# Reading a Thioredoxin Surface: What Does Each Binder Residue Contribute?

An aspartate on a target helix is the natural place to begin, because one loop of the binder gathers around it. It carries a negative charge, with greasy side chains close by and a strand edge further along. What should a binder place against each of these?

The target is thioredoxin from an unclassified Hydrogenobaculum, and the sequence may be one domain of it. Thioredoxins are small proteins that reduce disulfide bonds in other proteins. The binder is a nanobody, numbered sequentially along the chain shown. Structures and outcomes alike are calculated, not measured, and only experiment could confirm them.

Target sequence: MFKDMIEVTDKDIYQKVMASDTPAILIVTSPDNPRNQEFYEAIAKYIKLYGDKIGFYYLDTTKNDSQQDFGLWAEPSILCFAETMEMDRYENPPTDEQLQASINRMLRIK

Starting design: QVQLQESGGGLVQPGGSLRLSCAASGFTSSLVILGWFRQAPGKEREFVAASSRYGHFTNYADSVKGRFTISTDNAKNTVYLQMNSLNSGDTAVYYCAAATRGIYNTGPPERYDYWGQGTQVTVSS

Structure prediction before any mutation:
Amino acid sequence: MFKDMIEVTDKDIYQKVMASDTPAILIVTSPDNPRNQEFYEAIAKYIKLYGDKIGFYYLDTTKNDSQQDFGLWAEPSILCFAETMEMDRYENPPTDEQLQASINRMLRIK
Amino acid sequence: QVQLQESGGGLVQPGGSLRLSCAASGFTSSLVILGWFRQAPGKEREFVAASSRYGHFTNYADSVKGRFTISTDNAKNTVYLQMNSLNSGDTAVYYCAAATRGIYNTGPPERYDYWGQGTQVTVSS
């Protein structure tokens, strides 16, 4: 679905995304969602900038059920995790200012 | 607003079992995590167990692992705590708690947005 992101499933999402010491950004969507490109474009440069400090993942809602537990109102959605907690969520594509602020909180940068 | 109501507390002998229930009402669609804390007299409120709404993610305090089981019934907006092999160290007021954002560890109390009034559990011979 997204070539430069790591796919997670119900089997490994907890360990890789929520329980990891590494902060994570997760896209929750389905392969045929017409807004996928729009959401990907909002984060693409940040994958290059922060890929060594933040894990970038996606969860396919056609193959998994764990997304039910996030309480999401929209698909696609972006979830930001750090310190084993959800830090932010975006149910529309974030602006650069919004996503940079989220990343600063996830990495504890002033 | 969300209201949480606990039930099922009581007096039980060592080695016994109790099942606590917590019913959520109000704007419950916003809740992501449901959990239990407890507080013994003179002590800080401590984490017991938490579950995500559909049960895909659960956590337990080390002191209760293997003895307590958290579960959910989303149709009733209810979370349960099955407590087995109870001992005197389990005597406390048990509080239901809920959060609108994900908490995937033993999480501090200040991360929970809503709290119940508590139900007393007393373990004595």
């Amino acid at each position: 679905m997204f070539k430069d992101m790591i796919e997670v499933t119900d089997k490994d999402i907890y360990q890789k995304v929520m329980a990891s010491d590494t902060p994570a950004i997760l896209i929750v969507t389905s392969p045929d969602n017409p807004r996928n490109q729009e959401f990907y474009e909002a984060i693409a440069k940040y994958i290059k900038l922060y890929g060594d400090k933040i894990g970038f993942y996606y969860l396919d809602t056609t193959k998994n059920d764990s997304q039910q537990d996030f309480g999401l109102w929209a698909e696609p959605s972006i979830l930001c995790f750090a310190e084993t907690m959800e830090m932010d969520r975006y149910e529309n594509p974030p602006t650069d200012e919004q996503l940079q602020a989220s990343i600063n909180r996830m990495l504890r940068i002033k | 607003q969300v209201q949480l109501q606990e039930s099922g507390g009581g007096l039980v002998q060592p080695g016994g079992s109790l099942r606590l229930s917590c019913a959520a009402s109000g704007f419950t669609s916003s809740l992501v995590i449901l959990g239990w804390f407890r507080q013994a007299p003179g002590k800080e409120r401590e984490f017991v167990a938490a579950s995500s709404r559909y049960g895909h993610f659960t956590n337990y305090a080390d002191s209760v692992k293997g003895r307590f089981t958290i579960s959910t019934d989303n149709a009733k907006n209810t979370v349960y705590l099955q407590m087995n092999s109870l001992n005197s160290g389990d005597t406390a007021v048990y509080y239901c708690a809920a959060a609108t954002r994900g908490i995937y560890n033993t999480g501090p109390p200040e991360r929970y947005d809503y709290w119940g009034q508590g139900t007393q559990v007393t373990v004595s011979s």

The aspartate is the target's Asp69. In the starting model, the binder's second loop, CDR2, surrounds it with Ser52, Arg53, Tyr54, His56 and Phe57. The third loop, CDR3, runs along the target strand that holds Phe81 and Glu86 and reaches Thr84 in the loop between them. The first loop, CDR1, touches the target's Phe70. Each design below is compared with the parent, meaning the best design so far.

## CDR1, beside Phe70 and Trp73

Should we expect Val32Ala, in CDR1, to leave binding to the target intact, or change it?

Prediction: leave it about intact. The parent's Val32 rests against the target's Phe70, and the smaller Ala32 has no steady contact. The likely inference is that this small greasy contact contributes little. The parent stays as it was.

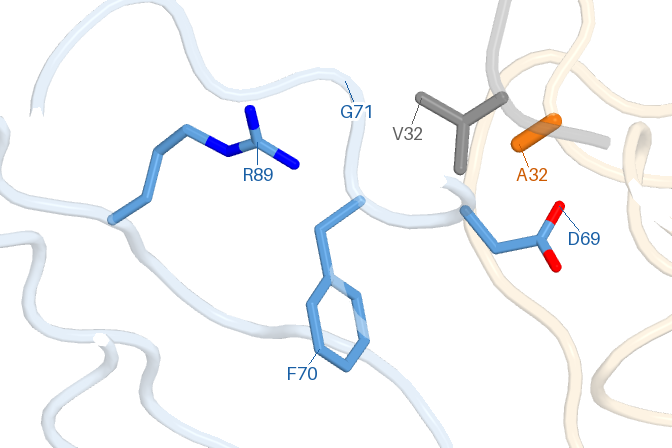
Close-up of Val32Ala, with the old side chain gray, the new one orange and target residues, including Phe70 and Asp69, blue. Each close-up shows one of several predicted models, with close polar atoms joined by dashes; the discussion ignores those that don't recur across predictions.

Relative to the parent, would Ser29Tyr, also in CDR1, be expected to raise or lower binding?

Prediction: neither; binding likely stays about the same. Ser29 has no steady target contact, while Tyr29 lies against the target's Trp73. Two aromatic rings can suit each other, yet the contact brings no predicted gain, and the contacts don't show why. The parent is unchanged.

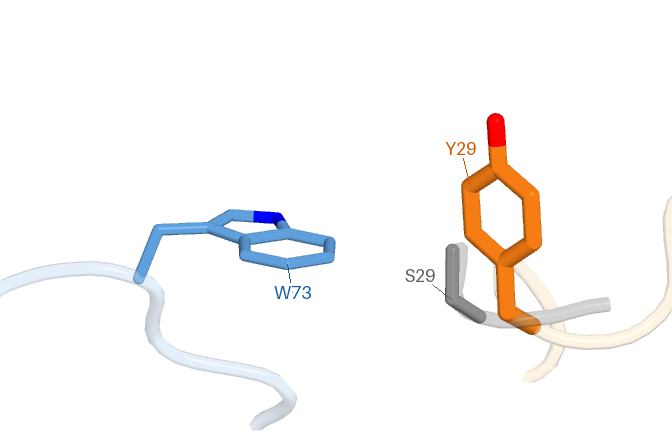
Close-up of Ser29Tyr beside the target's Trp73.

## CDR2, around Asp69

Would Tyr54Asn be predicted to be an affinity-maturing change?

Prediction: no, it erodes affinity, and by a large margin. In the parent, Tyr54 covers the target's Gln68 and Asp69, and its backbone hydrogen-bonds to Asp69. With Asn54 the model finds no placement it can trust, so there are no new contacts to read. One inference is that asparagine, smaller and not aromatic, cannot replace the broad face of tyrosine. The parent stays.

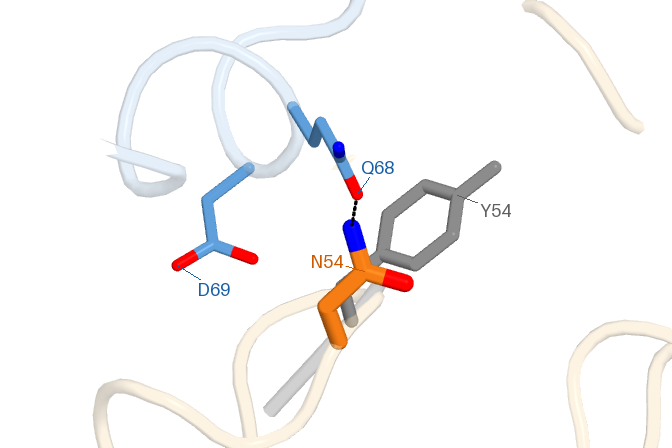
Close-up of Tyr54Asn near the target's Gln68 and Asp69.

Should we expect Ser52Asn to leave binding intact, or change it?

Prediction: change it, much for the worse. The parent's Ser52 sits against the target's Asp69 and hydrogen-bonds to it. Asn52 is also polar, but the modelled complex loses any dependable arrangement. Since asparagine can hydrogen-bond too, its greater size is the likelier problem, though this is only an inference. The parent is kept.

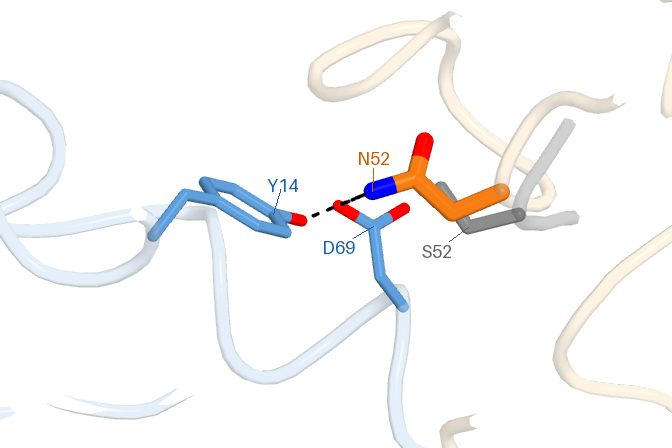
Close-up of Ser52Asn near the target's Asp69 and Tyr14.

Would Arg53His be expected to raise or lower binding, relative to the parent?

Prediction: neither; it comes out about level. Arg53 hydrogen-bonds to the target's Asp69 through its backbone, and His53 does the same. That suggests the side chain matters little here. Elsewhere, the binder's Tyr104, Asn105 and Arg111 gain contacts with the target's Tyr14, Thr84 and Glu83, while Phe57 loses Ile13, with no clear net effect. The parent does not change.

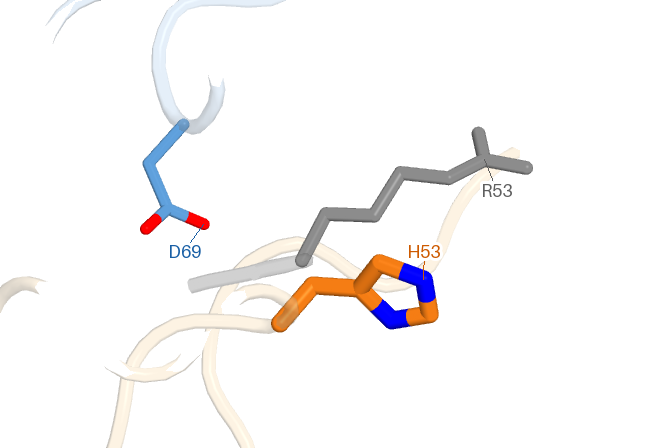
Close-up of Arg53His at the target's Asp69.

Would Ser52Val be predicted to mature affinity?

Prediction: no, it erodes affinity, plainly though less drastically than Ser52Asn did. The parent's serine hydrogen-bonds to the target's Asp69; valine's side chain cannot, and it is also bulkier. Again the model gives no reliable pose, so the cause remains an inference: extra size fits both failures at this position. Ser52 stays in the parent.

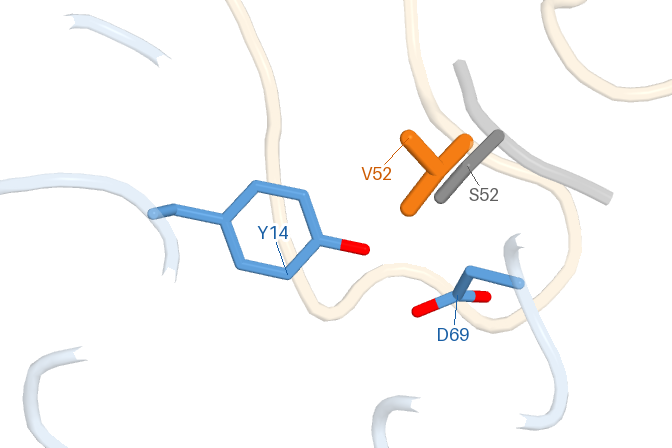
Close-up of Ser52Val near the target's Asp69 and Tyr14.

## CDR3 on the strand, with CDR2 alongside

Gly102 lies in CDR3, paired backbone to backbone with the target's Glu86. Should we expect Gly102Phe to leave binding intact, or change it?

Prediction: change it, much for the better. Phe102 keeps the backbone pairing with Glu86 and adds a side chain that rests among the target's Tyr14, Met18, Phe70 and Phe81. Glycine has no side chain to offer there, so the natural inference is that a large aromatic group is filling a greasy patch. The binder's Tyr104 also gains Tyr14 and Ala19, while CDR2 gives up a few contacts. Phe102 is carried forward, making this design the new parent.

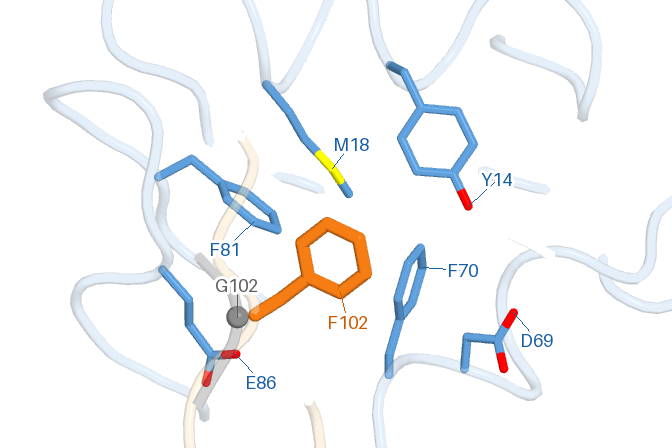
Close-up of Gly102Phe among the target's Tyr14, Met18, Phe70, Phe81 and Glu86.

Back in CDR2, would Ser52Lys be expected to raise or lower binding, now that the parent carries Phe102?

Prediction: lower it, by a large margin. Lysine's positive charge might seem ideal beside the target's Asp69, where Ser52 makes its hydrogen bond. Yet no trustworthy pose emerges. The inference is that attraction between charges does not make up for a long side chain in this spot. The parent keeps Ser52.

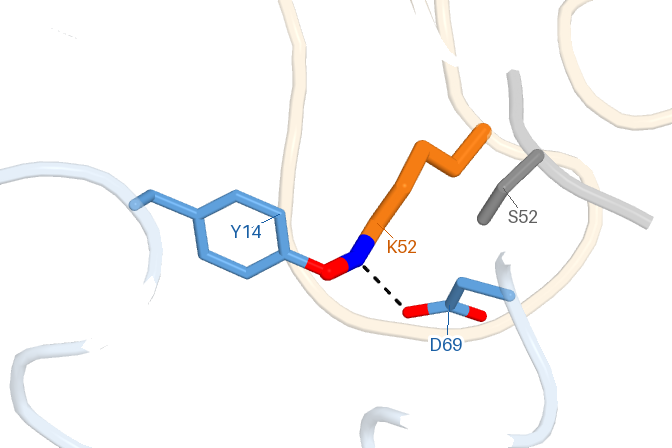
Close-up of Ser52Lys near the target's Asp69 and Tyr14.

Would Phe102Asn be predicted to be an affinity-maturing change?

Prediction: no, it erodes affinity severely. Asn102 keeps the backbone pairing with the target's Glu86 and even adds a side-chain hydrogen bond to it. What disappears is the contact with Tyr14, Met18, Phe70 and Phe81. Polar asparagine is a poor match for that greasy patch, which is probably the main cost, although several neighboring contacts shift too. Phe102 remains in the parent.

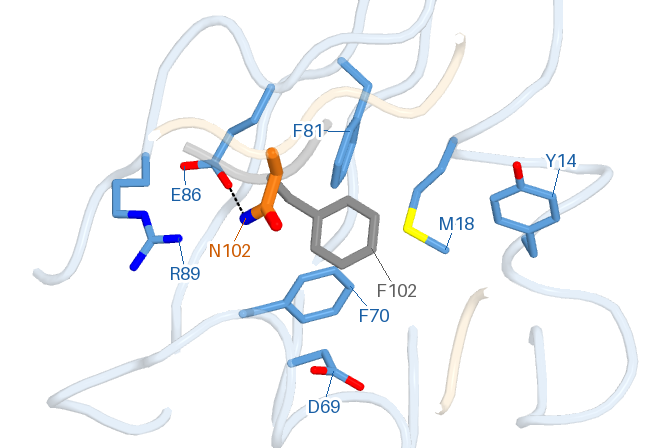
Close-up of Phe102Asn near the target's Tyr14, Met18, Phe70, Phe81 and Glu86.

Further along CDR3, should we expect Asn105Asp to leave binding intact, or change it?

Prediction: leave it about intact. The parent's Asn105 pairs backbone to backbone with the target's Thr84; Asp105 keeps only a faint contact there. An apparent loss thus carries no clear predicted penalty, and the contacts do not explain why. The parent stays as it was.

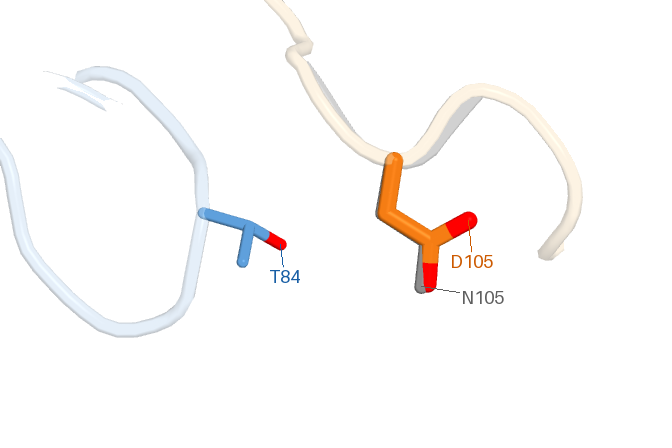
Close-up of Asn105Asp at the target's Thr84.

Would Ser52Arg be expected to raise or lower binding?

Prediction: lower it, again by a large margin. Arginine, like lysine, brings positive charge toward the target's Asp69, but it replaces the compact serine that touches and hydrogen-bonds to that residue. The model cannot place the complex with confidence. Excess size is once more the inference that fits. The parent is retained.

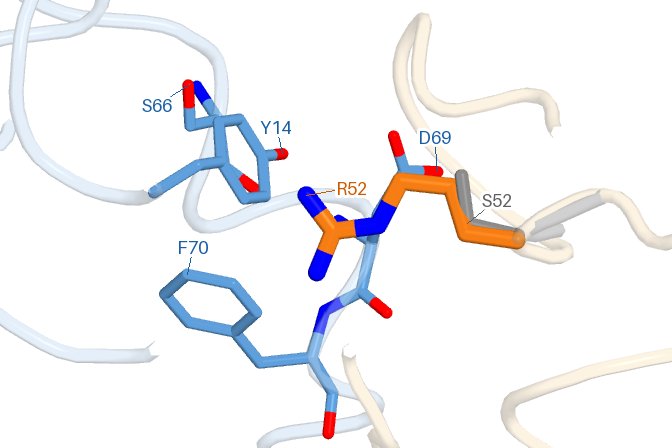
Close-up of Ser52Arg, laid onto the earlier design's pose, near the target's Asp69, Ser66, Phe70 and Tyr14.

Would Tyr54Phe be predicted to mature affinity?

Prediction: no, affinity stays about flat. Phe54 still covers the target's Gln68, though the parent's backbone hydrogen bond from Tyr54 to Asp69 is gone. Phenylalanine keeps the aromatic ring and lacks only the hydroxyl, so the ring appears to matter more than that group. Tyr54 remains in the parent.

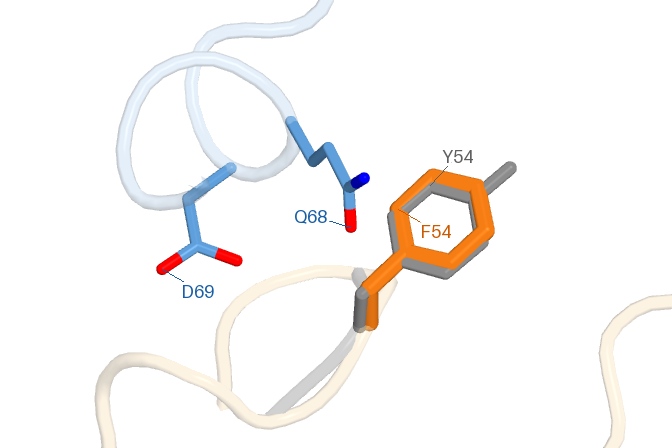
Close-up of Tyr54Phe near the target's Gln68 and Asp69.

## Asp69 and Thr84, with Phe102 in place

Should we expect His56Arg, in CDR2, to leave binding intact, or change it?

Prediction: change it, for the better. Both residues touch the target's Asp65 and Asp69 and hydrogen-bond to Gln68. Arg56 gives up histidine's backbone hydrogen bond to Asp69 but forms a salt bridge with it. A firm positive charge facing an acidic residue is a reasonable inference for the gain. Arg56 joins Phe102 in the new parent.

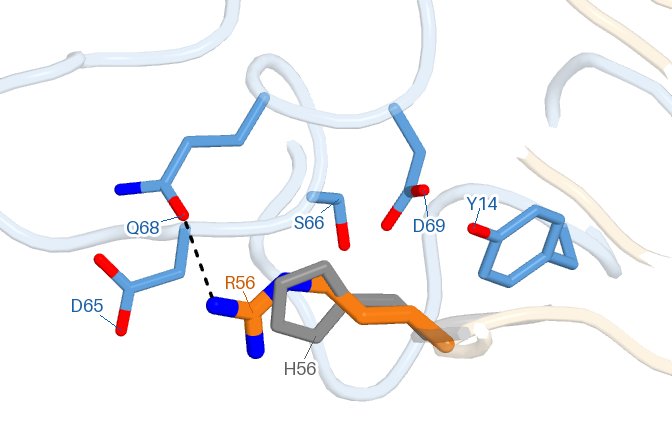
Close-up of His56Arg near the target's Asp65, Gln68 and Asp69.

With Arg56 present, would Asn105Asp now be expected to raise or lower binding?

Prediction: lower it, plainly. Asp105 touches the target's Thr84 but loses the backbone pairing that Asn105 makes. Contacts also shift elsewhere: the binder's Phe102 loses Tyr14, and Arg111 loses its hydrogen bond to the backbone of Glu83. The same edit came out level in the earlier parent, and the contacts do not settle why the two differ. Asn105 stays.

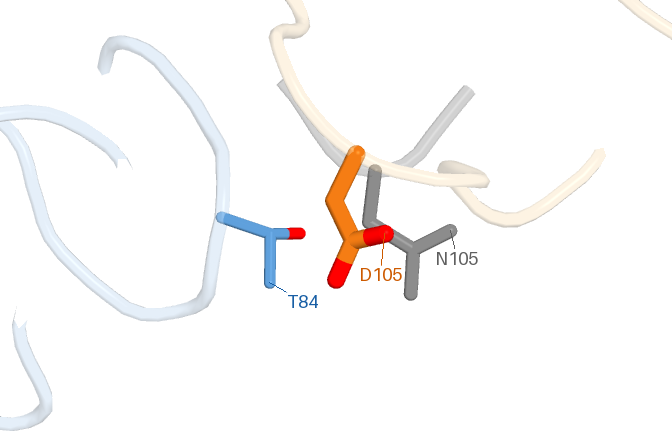
Close-up of Asn105Asp at the target's Thr84, in the parent carrying Arg56.

Would Ala99Ser, in CDR3, be predicted to mature affinity?

Prediction: no, affinity stays about flat. Neither Ala99 nor Ser99 has a steady target contact, so a small change there plausibly has little to act on. Arg56 gains a backbone hydrogen bond to the target's Asp69, without a clear benefit. The parent is unchanged.

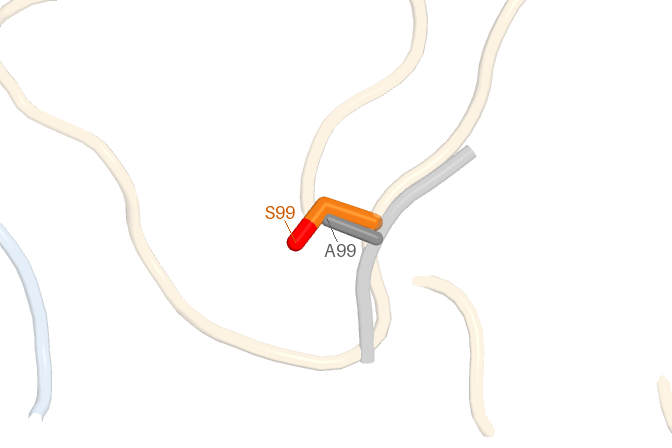
Close-up of Ala99Ser, with no target residue close enough to be drawn.

Should we expect Arg56Leu to leave binding intact, or change it?

Prediction: change it, for the worse. Leu56 still touches the target's Asp65 and Asp69, and its backbone hydrogen-bonds to Asp69. It loses Arg56's salt bridge with Asp69 and hydrogen bond to Gln68. Leucine has neither charge nor polarity in its side chain, which probably accounts for the drop. The parent keeps Arg56.

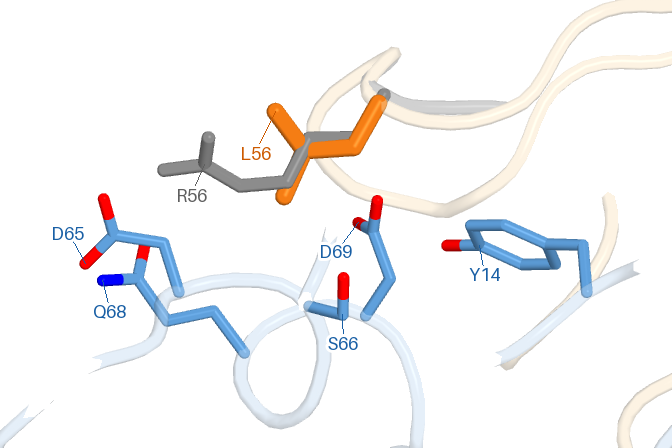
Close-up of Arg56Leu near the target's Asp65, Gln68 and Asp69.

The best design overall is therefore the starting nanobody with Gly102Phe and His56Arg, predicted to bind far better than the start.

Final design: QVQLQESGGGLVQPGGSLRLSCAASGFTSSLVILGWFRQAPGKEREFVAASSRYGRFTNYADSVKGRFTISTDNAKNTVYLQMNSLNSGDTAVYYCAAATRFIYNTGPPERYDYWGQGTQVTVSS

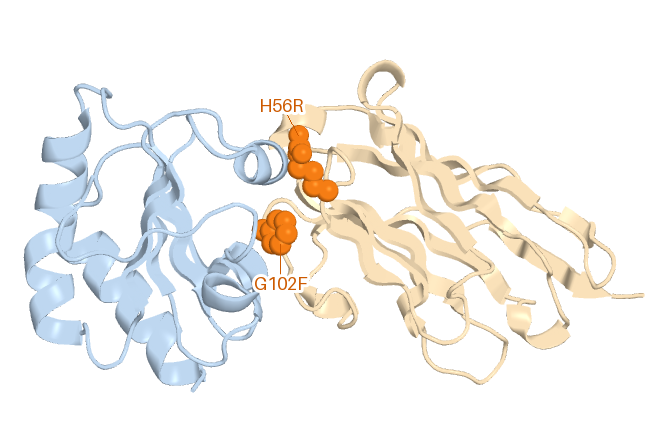
The whole final complex, with the target pale blue, the binder pale orange and the side chains that differ from the start as orange spheres.

## What this target wants from a binder

The predictions favor a large aromatic side chain at binder position 102, set among the target's Tyr14, Met18, Phe70 and Phe81. Backbone pairing with Glu86 is not enough by itself: asparagine keeps it and still fares far worse than phenylalanine.

Around the target's Asp69, the predictions favor different chemistry at neighboring positions. Position 56 suits arginine, which outranks both histidine and leucine. Position 52 wants to stay small: serine is favored over asparagine, valine, lysine and arginine, so adding positive charge near an aspartate is no universal remedy. Position 54 favors an aromatic ring, with tyrosine and phenylalanine about equal and asparagine far worse.

At position 105, asparagine is the safer choice, since aspartate ranges from neutral to harmful depending on the parent. Positions 29, 32, 53 and 99 tolerate the single edits tried, so they look less decisive. The binder's Arg101, Tyr104 and Arg111 also touch the target in the final model, but with no edits tried there, their importance remains open.

The broad lesson is to match each side chain to its immediate surroundings: fill the greasy patch, answer Asp69 with charge where there is room, and avoid bulk at position 52.